Fitting a helical minibinder to a Nudix hydrolase domain

A site that mixes exposed hydrocarbon with charged side chains poses an awkward problem: a binder has to cover the greasy surface without stranding polar groups away from water. The site here belonged to a Nudix hydrolase domain-containing protein from the Microgenomates group, and the binder was a 76-residue design with three helices. All structures and shifts in binding came from calculation, not from experiment.

Target sequence: MILGSVLHIDAIGEKDLAVIPRKDLFDGEYWSGMRKMKEDVLLKLLSHYMIFRDRTEELEKDESLKQIIPYFLIKKDGKYLTARRKNTGGETRLHGGRLIGFGGHLRAEDIKGTMAEWLKREFDEEIETKTILGISFLGIVNHDGEEDRGVGKVHMGLVFEIEVEGKTIIKEIDKFEKEEFLPLKSLEKKKSEMEQWSKLVLEFLIDN

Starting binder: MSSEEDEEKEELLERMEEEAIEFLEFMDGTDDEEAVKEKFEKIKKKLGLTPGQGYLFFLVLLIEYNKFLRLRRRRR

Each variant was built from the best design so far, called the parent, and compared with it. Substitutions always refer to the binder.

L56A was predicted to weaken binding. In the parent, this helix 3 leucine rested against target M50. Alanine offers much less nonpolar surface, which may explain the loss, but the variant had no reliable pose to inspect. The leucine stayed.

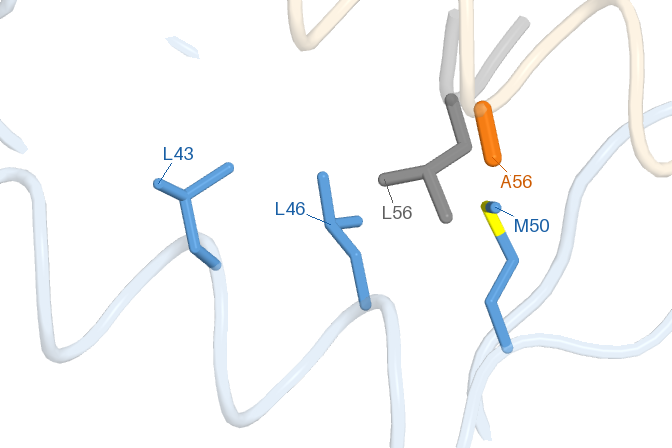
L56A near target L43, L46 and M50, with the old side chain in gray, the new one in orange and target residues in blue. Here and below, any dashes link polar atoms that lie close in one sampled model; the description keeps to bonds found in a majority of the models.

D6Q/L59I had higher predicted affinity and became the parent. In helix 1, Q6 only grazed target H48, which the aspartate had leaned on. In helix 3, L59 had touched target L158 and F160, whereas I59 met L46 and F160. The branched isoleucine may have fitted this hydrophobic patch better, although neither substitution was tested alone.

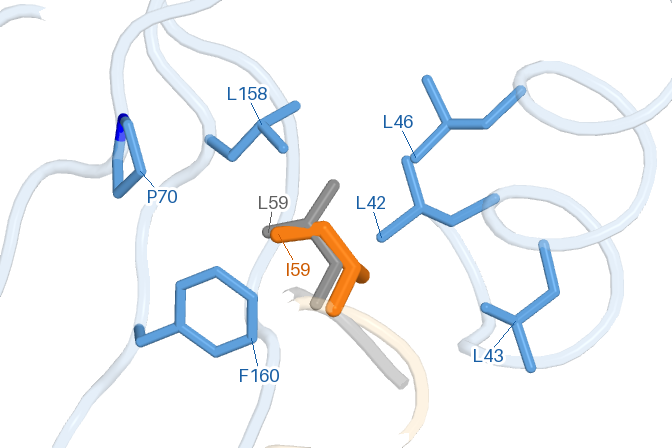
L59I among target L42, L43, L46, P70, L158 and F160.

L24R/Q53M was strongly disfavored by the calculation and was dropped. Binder L24 in helix 1 had made no consistent target contact, and Q53 in helix 3 had only brushed target F52. With no trustworthy pose for the variant, the contacts did not explain so large a loss.

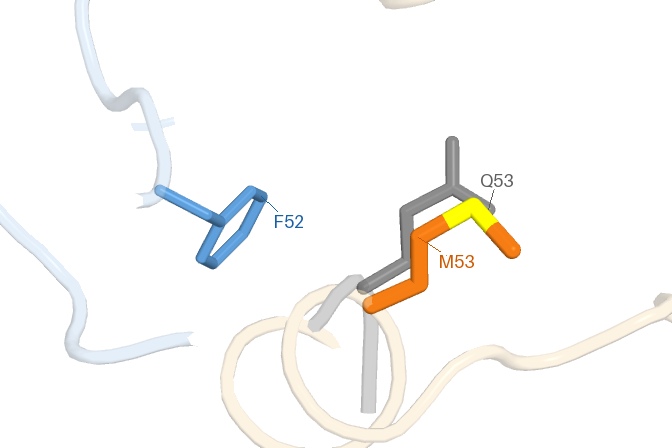
Q53M beside target F52.

Predicted affinity rose with E10D/Y55A, and both were carried forward. In helix 1, D10 kept the glutamate's hydrogen bond to target H48 and added a salt bridge to target K44. In helix 3, Y55 had reached target A18, M50, I68, P70 and L106, with a hydrogen bond to the I68 backbone. A55 touched just F52 and L106, and binder I59 now reached L106 too. Removing the ring may have let the helix settle differently, but the gain could equally have come from the aspartate.

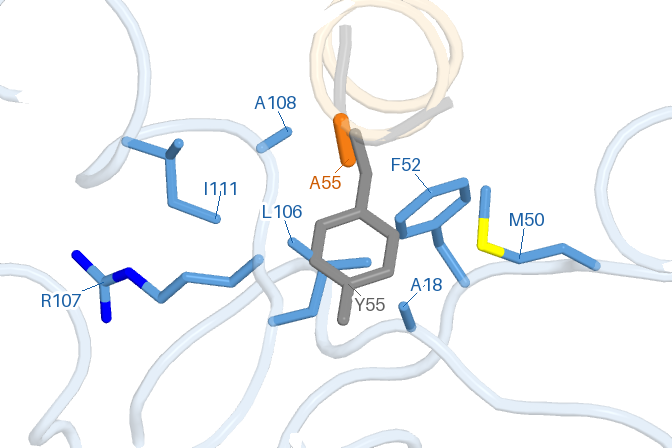
Y55A with target A18, M50, F52, L106 and I111 around it.

For M1K/I59D, predicted affinity fell sharply, so the parent stood. The N-terminal M1 had lain against target H48, and I59 against L46 and L106. No dependable pose emerged. A carboxylate among leucines would lose its water without finding a partner, making I59D the likelier culprit, though M1K could have contributed.

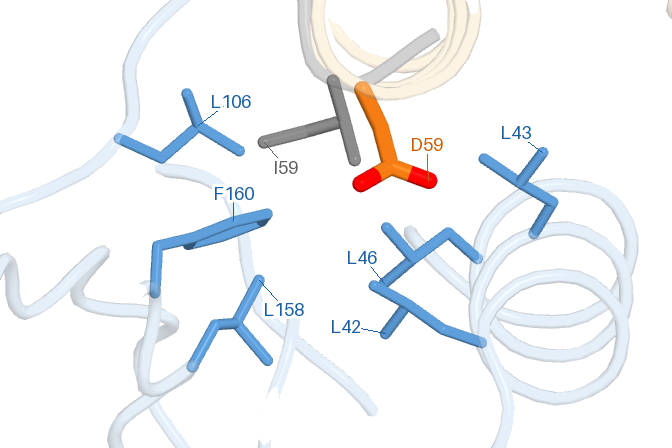
I59D laid onto the parent's pose, near target L43, L46, L106 and F160.

M27V/L56H was predicted to weaken binding greatly and was discarded. M27 in helix 1 had contacted target L119, K120 and F123, while L56 by then sat against L46 and S47. Valine has less reach than methionine, and histidine is more polar than leucine, so either could have spoiled a nonpolar contact. The calculation could not place this variant with confidence.

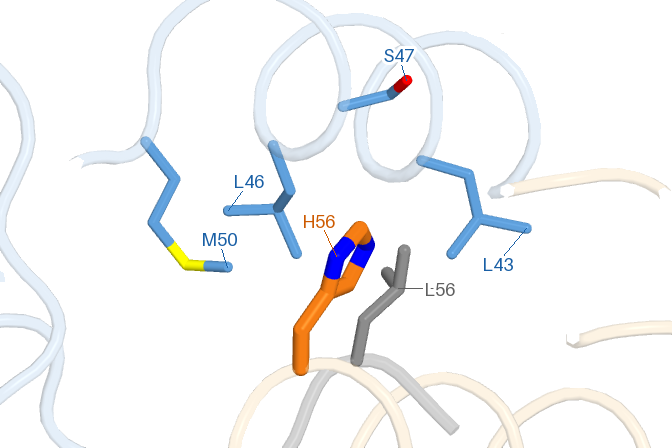
L56H near target L43, L46, S47 and M50.

Predicted affinity was far lower for M1H/G52V, which was not kept. H1 touched target Y49 in place of H48. In helix 3, G52 had only skimmed target M50, F52 and A108, whereas V52 pressed against M50, I51 and F52. Despite the added contact there, binder D10 lost its salt bridge to target K44.

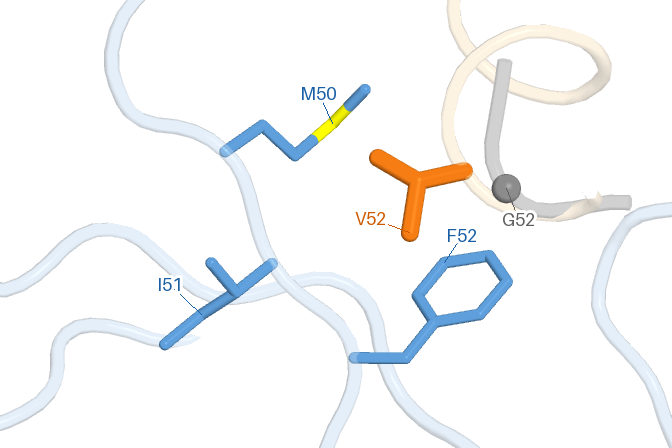
G52V by target M50, I51 and F52, with the old binder laid onto the new pose.

G52V alone was also disfavored by the calculation, though less severely, and glycine was retained. Valine met the same three target residues, and the D10 salt bridge again disappeared. Its bulk may have nudged the binder out of position. The milder loss suggested that M1H had done additional harm in the pair.

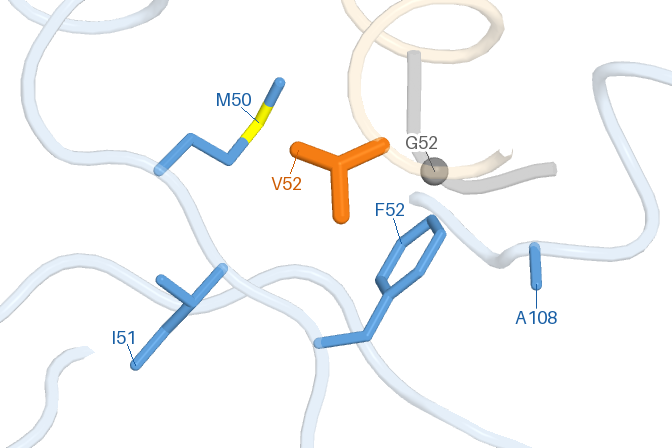
G52V beside target M50, I51, F52 and A108.

I63T was predicted to strengthen binding and gave the next parent. This helix 3 isoleucine had touched target E39 and L43. Threonine kept the E39 contact, while binder L13 gained target K44 and binder L62 gained I135. Two other contacts lapsed, binder F58 with L106 and binder N66 with I135. A smaller, partly polar side chain plausibly made a better neighbor for the glutamate, although no hydrogen bond to it was identified.

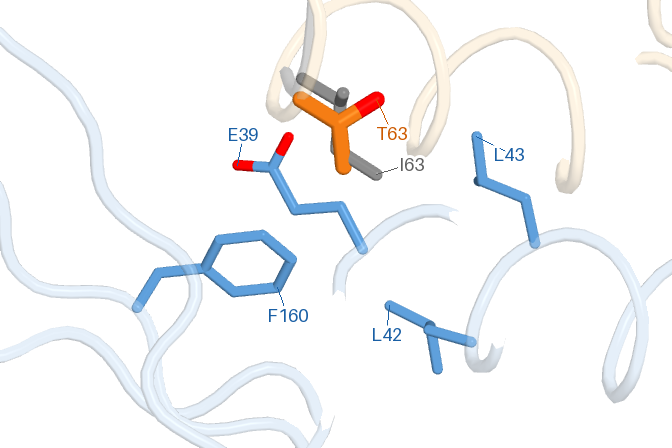
I63T near target E39, L42, L43 and F160.

With E17K, predicted affinity rose, and the lysine was kept. The helix 1 glutamate had hardly reached target L43, whereas K17 formed a salt bridge with target D40. Reversing the charge near that aspartate was the likely source of the gain.

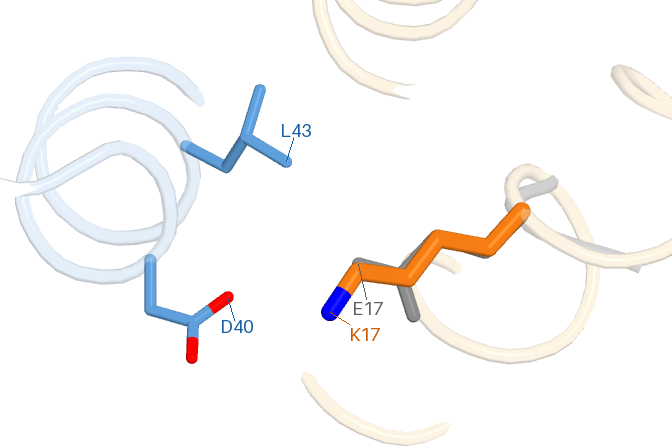
E17K next to target D40 and L43.

Q6Y left predicted affinity essentially unchanged. Like the parent's glutamine, tyrosine lay against target H48, and it added a hydrogen bond to Y49. Such a bond may do little more than replace one to water. Q6 remained.

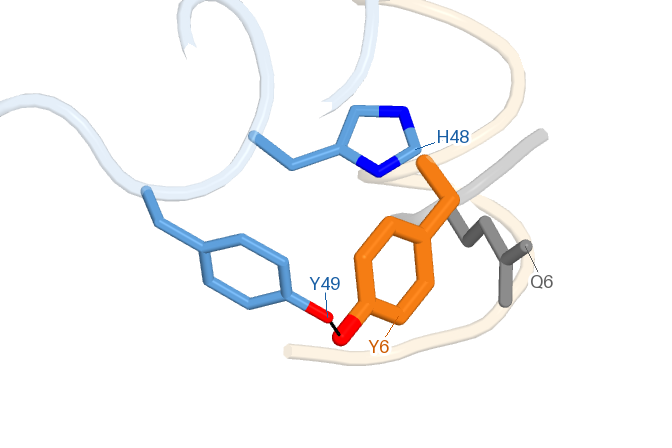
Q6Y with target H48 and Y49.

I59K was strongly disfavored by the calculation and was set aside. It replaced the isoleucine touching target L46 and L106, and no credible pose resulted. This single substitution, together with the earlier aspartate variant, suggested that the hydrophobic patch tolerated neither sign of charge.

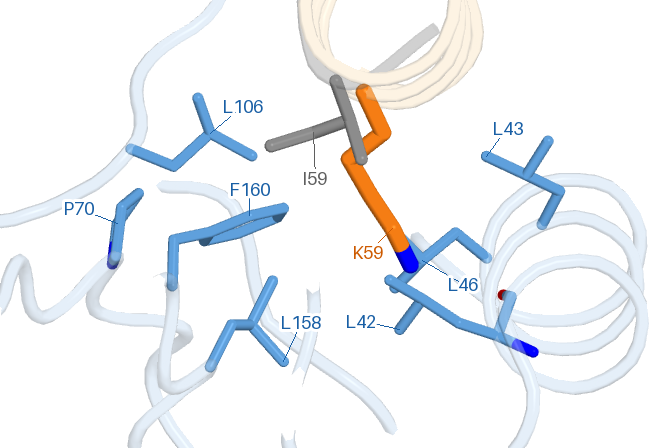
I59K laid onto the parent's pose, among target L43, L46, L106, L158 and F160.

Predicted affinity fell steeply with D10E/T63F, leaving the parent in place. E10 hydrogen-bonded to target H48 just as D10 had. T63, which touched target E39 and L43 in this parent, gave way to a ring that also reached L42, F137 and F160. Elsewhere, binder M27 lost its backbone hydrogen bond to target K120, and binder L13 and Y65 lost contact with K44 and I132, respectively. The ring may have wedged the surfaces out of register, but its effect was not separated from that of D10E.

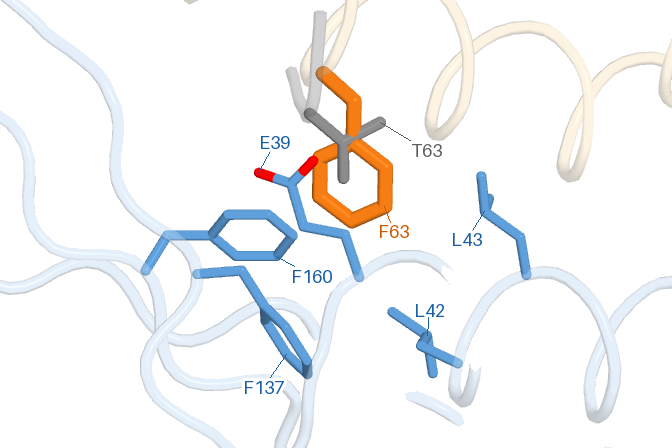
T63F among target E39, L42, L43, F137 and F160.

E33I made no clear difference to predicted affinity and was not adopted. In helix 2, E33 had formed a salt bridge with target R121 while lying close to the like-charged E117. Isoleucine rested on E117 and K120 instead. Losing both an attraction and a repulsion may have roughly canceled out.

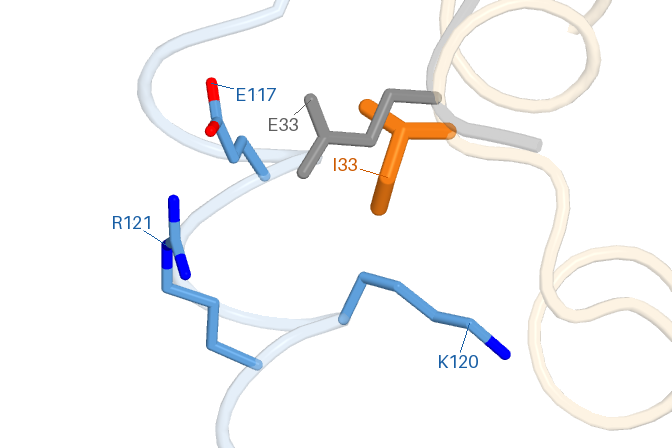
E33I near target E117, K120 and R121.

D31G/E33P was likewise neutral in the calculation, so the parent was retained. Loop residue D31 had grazed target K120, and glycine made no lasting contact. P33 gave up the R121 salt bridge and only just reached target K120 and D124. The pose shifted, but the result again suggested that E33 was dispensable.

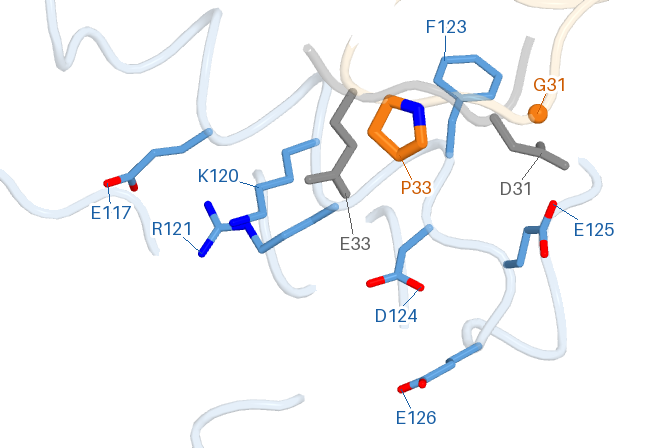
D31G/E33P near target E117, K120, R121 and D124.

The best design overall carried D6Q/E10D/E17K/Y55A/L59I/I63T. Its predicted affinity was far higher than that of the starting binder, and its interface was modeled with confidence.

Final binder: MSSEEQEEKDELLERMKEEAIEFLEFMDGTDDEEAVKEKFEKIKKKLGLTPGQGALFFIVLLTEYNKFLRLRRRRR

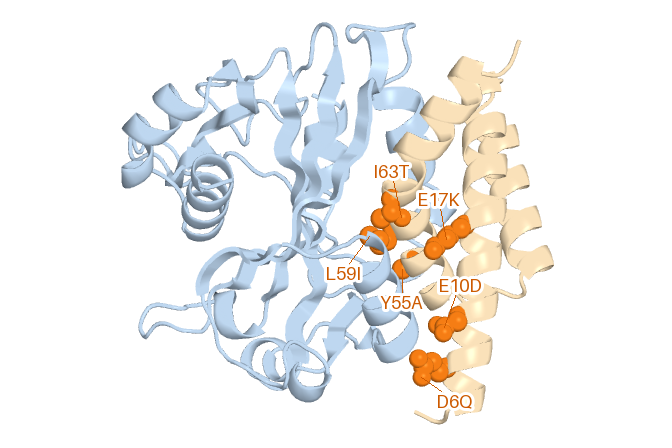
The final complex, with the target in pale blue, the binder in pale orange and side chains that differ from the start as orange spheres.

For this target, the predictions favored a largely nonpolar helix 3, with leucine at 56 and isoleucine at 59 covering target L46, S47 and L106. Binder F58, V60, L62 and Y65 extended that surface, though they were never varied. Small residues suited the positions around it: glycine at 52, threonine at 63 beside target E39 and, on paired evidence only, alanine at 55. On helix 1, the calculation favored lysine at 17 opposite target D40, and the best design held aspartate at 10 against target H48. Positions 6 and 33 appeared permissive. The predictions argued against charge at 59, against trimming 56 to alanine, and against added bulk at 52 and probably 63, where touching more of the target came with lower predicted affinity.